A binder for this site had to satisfy two kinds of chemistry at once. The target, an IS1595 family transposase (possibly a single domain) from a Spiroplasma endosymbiont of Notiophilus biguttatus, presented loops and helices in which hydrophobic side chains lay among charges and exposed backbone. Covering such a surface can strip water from polar groups, which then need new partners.

Target sequence: MNILDIINKFPNQESCIKFLEEIRWNNKPKCLFCFSEKVNSVLKESRYKCKKCHKFFSVTAQTIFHHTRVPLQKWFILIVLMANAKKSLSSSQASRDLNLRLATVWKMMHKIRKAMANDEIRLTA

The binder was a 123-residue nanobody, starting from this sequence: QVQLQESGGGLVQAGGSLRLSCTTSGLISRISVMSWFRQAPGEEREFVGAILWLDDTPDYADSVKGRFTISRDNAKNTFYLQMNSLKTEDTAVYYCAALRIRILSKKPDKVYWGQGTQVTVSS

Co-folded model of the target and the binder:
């Protein structure tokens, strides 16, 4: 999978969220805290409220995307760039390619490296 | 797979302290969240607290905030629940749970459970 494939498949934030919802819980969310299936979608906020424990959560909760202000498409592109690189991808190059501050990209790349060490990345397949 | 074993439970007087341990084995690097739950007799299992493995961000149930602390020791593959100022209503079987978030592998979340350890707080 290359960058053009990501842009075509995930043109906006909504499409990225829909993809994560499908992957993470097949559009059948459970509370991440008490595991109750009794959850309400919070209209226009892309998150859920548990009817049992009253906590809020989203499809990105407790993932590397948690509380990110960076569009998910840029995260997907960075993951693909890092997964496809035959040599180390520089933070400076990724900063320019994604139009993000260097410090932001450095933190994102660090989180992605940690996630890669913990699990396989399948977004590129 | 991930295997979990709790220890450190027992009988303690109200106002006392106890530290529970959860020893993890198997694919520990694949754990995304470590959590504690408890279940009192005749009640449903209740969330106690969690810590996100990647950045150590804790989250606690309101009923235990300020009294309980979650920590870990990566060298010992051990996850702790420090319980202070214990009350009789804290009496329960305590379970550790490991949540493996596999979203980057295009798979649903997976939860692994320990067998539980009894905590009894007497007045």
């Amino acid at each position: 999978m290359n960058i053009l494939d990501i842009i075509n498949k995930f043109p906006n934030q909504e499409s990225c969220i829909k993809f994560l919802e499908e992957i993470r819980w097949n559009n059948k969310p459970k509370c991440l805290f008490c595991f109750s299936e009794k959850v309400n979608s919070v209209l226009k906020e892309s998150r859920y409220k548990c009817k049992k424990c009253h906590k809020f959560f989203s499809v990105t909760a407790q993932t590397i995307f948690h509380h990110t202000r960076v569009p998910l498409q840029k995260w997907f592109i960075l993951i693909v760039l890092m997964a496809n690189a035959k040599k180390s991808l520089s933070s400076s190059q990724a900063s320019r390619d994604l139009n993000l501050r260097l410090a932001t990209v450095w933190k994102m790349m660090h989180k992605i490296r940690k996630a890669m060490a913990n699990d396989e990345i399948r977004l590129t397949a | 797979q991930v295997q979990l074993q709790e220890s450190g439970g027992g009988l303690v007087q109200a106002g006392g302290s106890l530290r529970l341990s959860c020893t993890t084995s198997g694919l520990i690097s694949r754990i995304s969240v470590m959590s504690w739950f408890r279940q009192a007799p005749g009640e449903e299992r209740e969330f106690v607290g969690a810590i996100l493995w990647l950045d150590d961000t804790p989250d606690y149930a309101d009923s235990v905030k300020g009294r309980f602390t979650i920590s870990r020791d990566n060298a010992k593959n051990t996850f702790y629940l420090q319980m202070n100022s214990l009350k009789t209503e804290d009496t329960a079987v305590y379970y550790c749970a490991a949540l493996r978030i596999r979203i980057l592998s295009k798979k649903p979340d997976k939860v692994y459970w320990g067998q539980g350890t009894q905590v009894t707080v007497s007045s």

Residues are numbered sequentially along each chain, without an antibody numbering scheme. No experiment stands behind the structures or binding outcomes described here; all are computed predictions.

## Mutant 1: I103->V + S105->G

With I103->V + S105->G in CDR3, the predicted association with the target deteriorated sharply. Binder I103 had rested against target L20, I23, R24 and T63, while binder S105 had hydrogen-bonded to the backbone of target E120. The mutant could not be placed reliably on the target. A smaller hydrophobic side chain, a more flexible loop or both may have been responsible, and the starting sequence remained the working design.

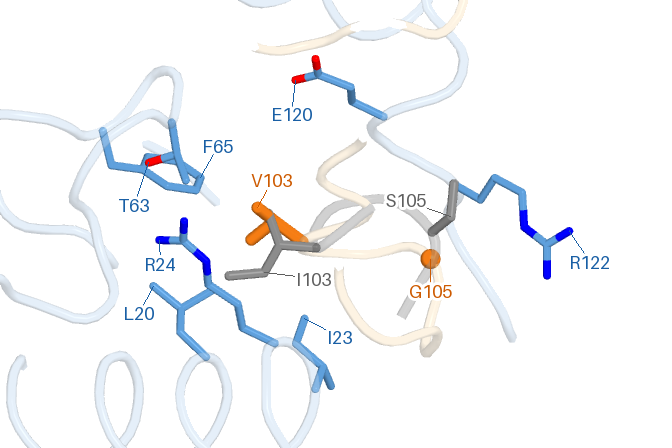
I103->V + S105->G, with old side chains in gray, new ones in orange, and target residues including L20, I23, R24, T63 and E120 in blue. Only one of the repeated predictions is pictured each time, with dashes for its possible hydrogen bonds; the text goes by what most predictions agree on, which may be fewer bonds.

## Mutant 2: D59->E + V111->A

When D59->E + V111->A was engineered into the binder, the target was predicted to find it a looser partner. Binder D59, in CDR2, had only grazed target F33 and K55, whereas V111, in CDR3, had lain against target F35. No dependable binding geometry emerged. Alanine plausibly covered less of that aromatic ring, although the longer acid could also have contributed. Neither mutation was kept.

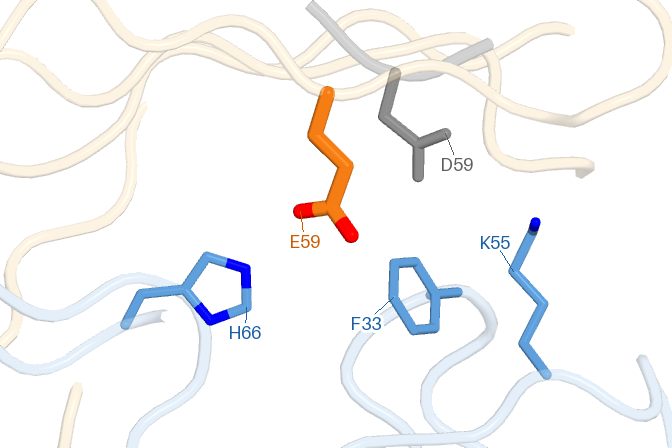
D59->E with target F33, K55 and H66.

## Mutant 3: L52->F

L52->F lowered the predicted affinity. This CDR2 leucine had leaned on target Q62, and the mutant's placement was too uncertain to assign new contacts. A rigid, wider ring may have fitted poorly where the branched side chain had sat, so leucine stayed.

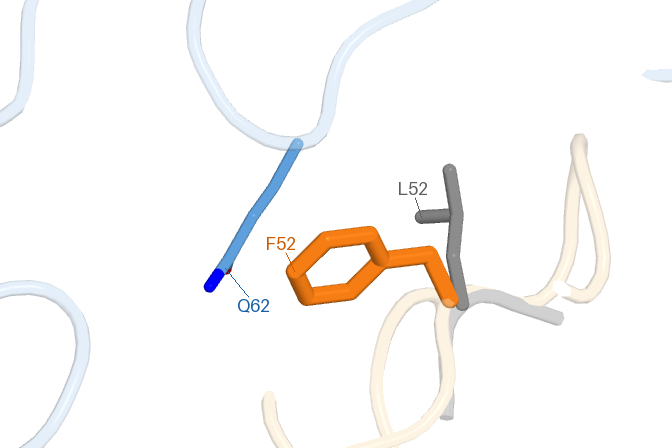
L52->F with target Q62.

## Mutant 4: L99->A

The L99->A mutant's modelled engagement with the target faded. Binder L99, in CDR3, had made only glancing contact with target Q62, and the alanine version gave no trustworthy complex. So marginal a contact did not explain the loss. The mutation was dropped.

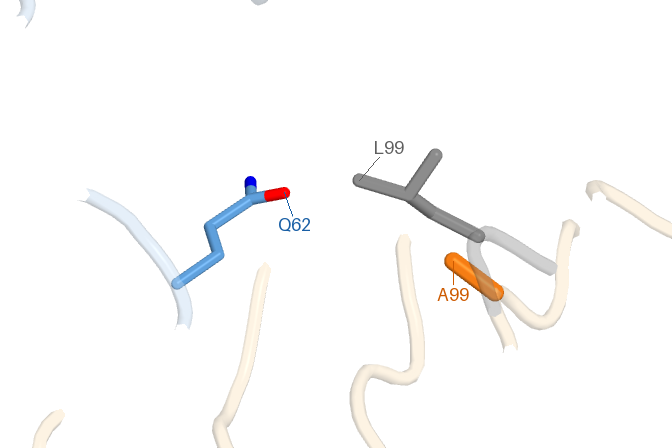
L99->A with target Q62.

## Mutant 5: V111->G

With V111->G, the computed association deteriorated severely. Glycine removed the binder side chain that had met target F35, and no clear binding orientation remained. This single mutation isolated the importance of position 111, probably as hydrophobic cover for the ring, though added backbone freedom could also have mattered. Valine was retained.

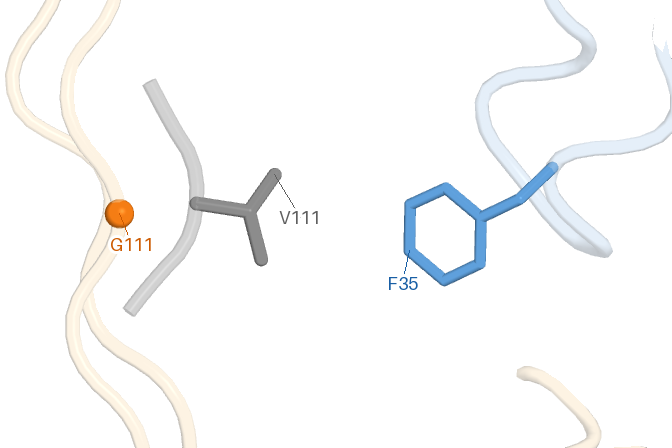
V111->G with target F35.

## Mutant 6: L99->K

Once L99->K was introduced, the target was predicted to find the binder a much tighter partner. Where leucine had merely brushed target Q62, lysine lay against target F35 and hydrogen-bonded to the backbone of target C31. Lysine's hydrocarbon stem can cover a ring while its amine reaches a carbonyl, a combination that apparently outweighed the nearby positive charge of target R24.

Elsewhere, binder S35 gained a hydrogen bond to the backbone of target F33, and binder F47 and L52 reached target C53 and L32, respectively. Binder I103 lost contact with target I23. This mutant became the working design.

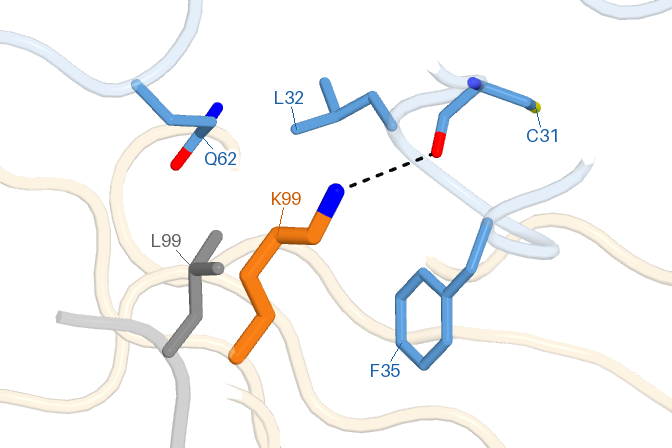
L99->K with target C31, L32, F35 and Q62.

## Mutant 7: L52->A + L104->F

L52->A + L104->F reduced the expected affinity. Binder L52 had touched target L32, F33 and Q62, but alanine reached only Q62. In CDR3, L104 had nestled against target L20, F65 and I121 and paired its backbone with that of target R122. Phenylalanine instead met target F19, F76, I79, I121 and L123, without that hydrogen bond.

Binder S35 also lost its bond to target F33, although binder S32 gained one to target E120. The new contacts seemed not to repay the losses, but neither mutation could be blamed alone. Both were discarded.

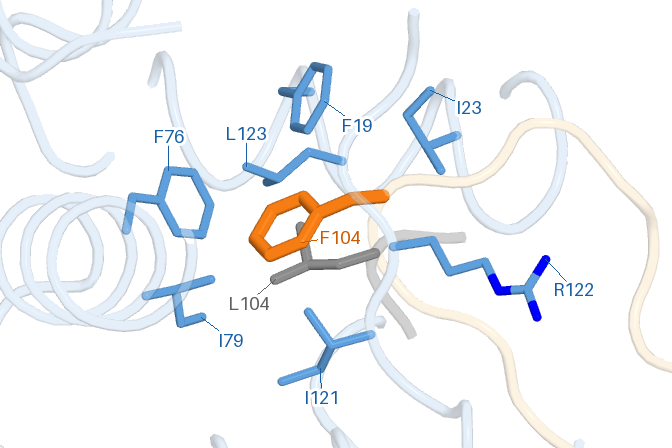
L104->F with target residues including F19, F76, I79, I121 and L123.

## Mutant 8: L104->Y

The L104->Y mutant's predicted engagement fell steeply. Tyrosine lay along target D119 through R122 and hydrogen-bonded to D119, giving up leucine's contacts with target L20 and F65 and its backbone pairing with target R122. Binder S105 and K106 gained backbone bonds to target I23, while binder W53 and L54 lost theirs to target Q62.

Both aromatic replacements at position 104 had now lost the same backbone pairing, suggesting that a bulky ring disturbed the seating of the loop. Leucine stayed.

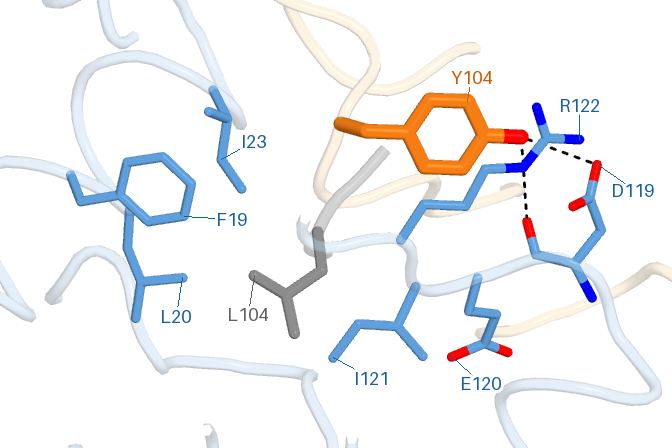
L104->Y with target F19, L20, I23 and D119 through R122.

## Mutant 9: R100->E

With R100->E, the modelled association weakened. The CDR3 arginine had hydrogen-bonded to the backbone of target N118, whereas glutamate found no lasting contact. A carboxylate cannot donate a hydrogen bond to a carbonyl, and its charge was probably unwelcome near target D119 and E120. The working design kept arginine.

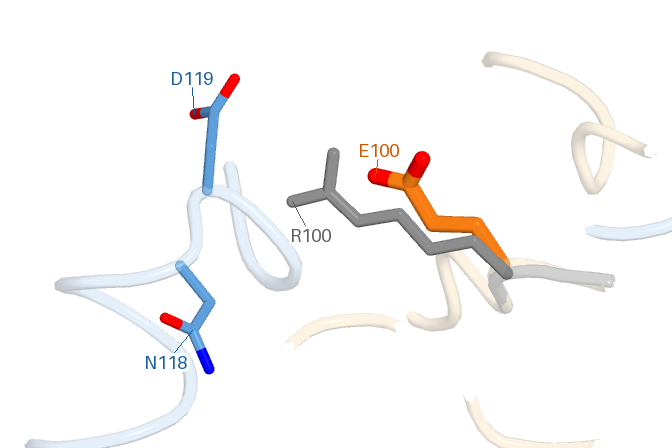
R100->E with target N118 and D119.

## Mutant 10: W53->L

Engineering W53->L into CDR2 gave the target a tighter predicted partner. Both residues hydrogen-bonded to target Q62 through their backbone, an interaction that did not require the indole ring. Binder D55 lost its hydrogen bond to the same glutamine, so the contacts offered no explanation for the gain. The mutation joined L99->K in the working design.

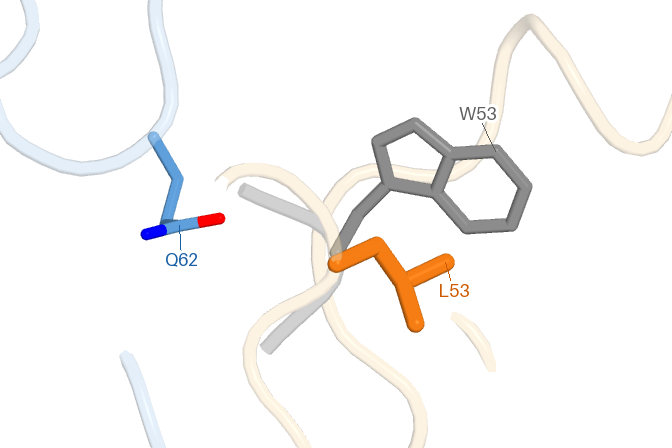
W53->L with target Q62.

## Mutant 11: R100->E

R100->E, now made in the design carrying L53, again lowered the computed affinity. Arginine's bond to the backbone of target N118 gave way to a faint contact from glutamate. Binder S29 and R30 picked up hydrogen bonds to N118, and binder I103 gained contact with target E120 as binder R102 lost it. These adjustments apparently did not offset the charge reversal, which was set aside.

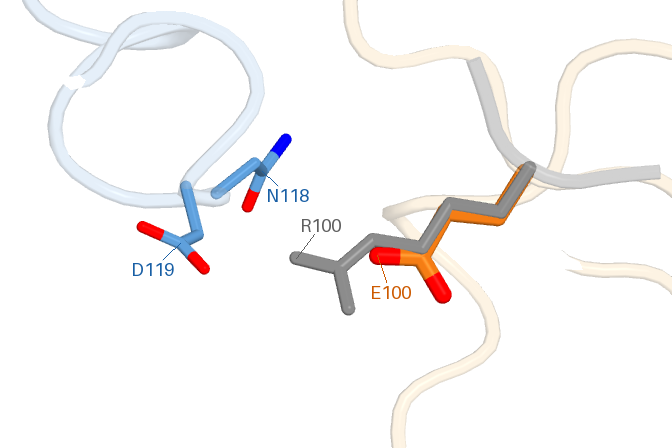
R100->E alongside target N118 and D119.

## Mutant 12: S105->N

The S105->N mutant's predicted engagement remained about steady. In the working design, binder S105 only skimmed target E120 and R122. Asparagine reached the backbone of target D119 with a hydrogen bond, and binder L104 gained contact with target F19, but binder I103 left target R24. The changes may have cancelled, and a new hydrogen bond often earns little when it replaces one to water. Serine was retained.

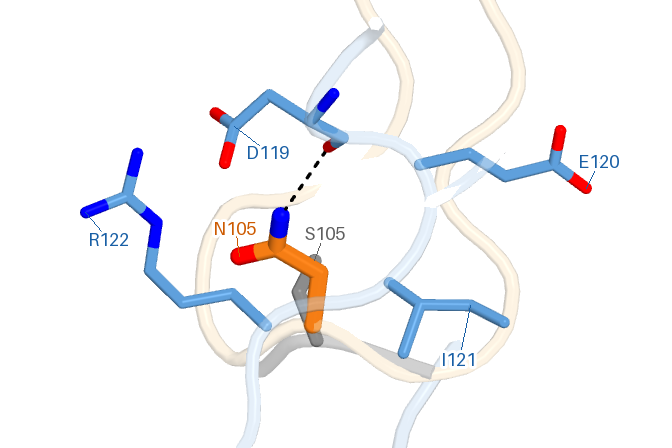
S105->N with target D119, E120, I121 and R122.

## Mutant 13: T57->S + V111->T

With T57->S + V111->T, the expected association deteriorated. Position 57, in CDR2, made no consistent target contact with either residue. Binder T111 still met target F35, but carried a hydroxyl in place of one of valine's methyl groups. Binder K99 lost its bond to the backbone of target C31, along with its proximity to target R24, while binder A50 gained contact with target F33.

Added polarity beside the aromatic ring was a plausible cause, although the mutations were not tested separately. Neither was carried forward.

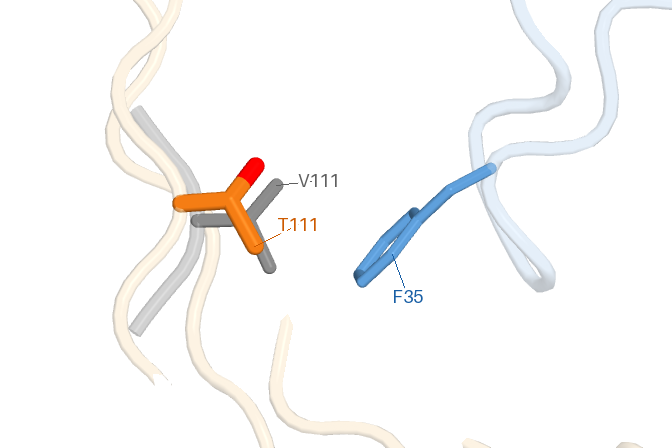
V111->T with target F35.

## Mutant 14: L52->Y + K99->Y

When L52->Y + K99->Y was introduced, the target was predicted to find the binder a far looser partner. The nanobody shifted on the target. Binder Y52 kept leucine's contact with target Q62 but abandoned target L32 and F33 for T63 and E120, hydrogen-bonding to the latter. Binder Y99 still touched target F35 but lacked lysine's bond to target C31.

Binder L54 now reached target K114, and binder R102 formed a salt bridge with target D119. These gains seemed a poor exchange for the lost contacts with the target's C31 to F33 stretch. The separate effects of the tyrosines were unresolved, and both were rejected.

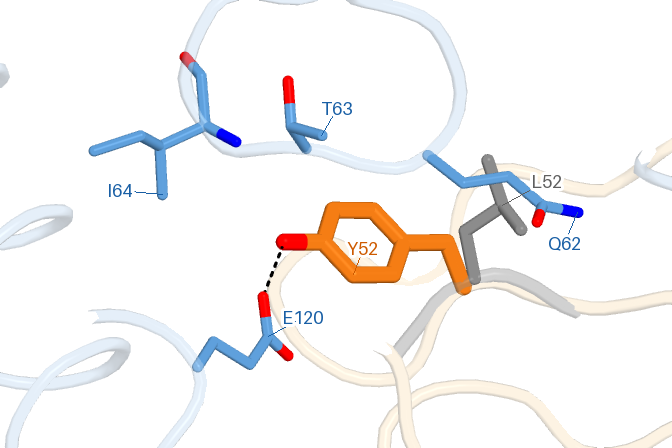
L52->Y, with the old binder laid onto the new pose, beside target Q62, T63, I64 and E120.

## Mutant 15: I103->V + P108->G

I103->V + P108->G raised the predicted affinity. Binder V103 kept isoleucine's contacts with target T63 and F65, released target L20 and R24, and gained backbone pairing with target E120. Position 108, also in CDR3, only brushed target R24 before and after. Binder R102 gained contact with target D119, and binder L104 exchanged target F65 for F19.

Replacing proline may have let the loop settle along the target backbone, with valine fitting that arrangement. Neither mutation could take sole credit, and I103->V had fared very differently alongside S105->G in the starting design. Both entered the working design.

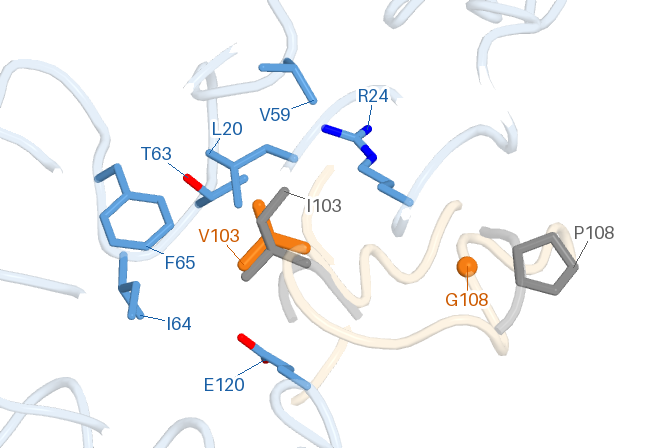
I103->V + P108->G with target residues including L20, R24, T63, F65 and E120.

## The resulting design

The best design overall carried W53->L + L99->K + I103->V + P108->G and was predicted to bind far better than the start, with a confidently modelled interface.

Final sequence: QVQLQESGGGLVQAGGSLRLSCTTSGLISRISVMSWFRQAPGEEREFVGAILLLDDTPDYADSVKGRFTISRDNAKNTFYLQMNSLKTEDTAVYYCAAKRIRVLSKKGDKVYWGQGTQVTVSS

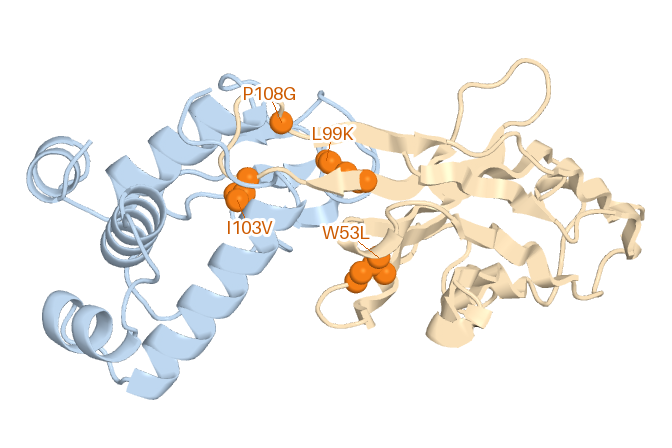
The whole final complex, with the target in pale blue, the binder in pale orange, and side chains that differ from the start as orange spheres.

The predictions favored a binder that combined hydrophobic cover with hydrogen bonds to the target backbone. Around target F35, binder F37, V111 and W113 supplied the cover, and K99 both touched the ring and bonded to target C31. Leucine suited binder position 52, spanning target L32, F33 and Q62. It was also preferred to tryptophan at position 53, for reasons the contacts left open.

Along target N118 to R122, the predictions favored a positively charged hydrogen-bond donor at binder position 100 and aliphatic residues at 103 and 104 whose backbones could pair with the target's. Valine at 103 was favored in combination with glycine at 108.

The predictions argued against aromatic residues at binder positions 52 and 104, alanine at 99, glutamate at 100 and glycine at 111. Paired mutations cast more tentative doubt on alanine or threonine at 111, alanine at 52, tyrosine at 99 and glycine at 105. Extra contacts were generally a poor bargain when they came at the cost of hydrogen bonds to the target backbone.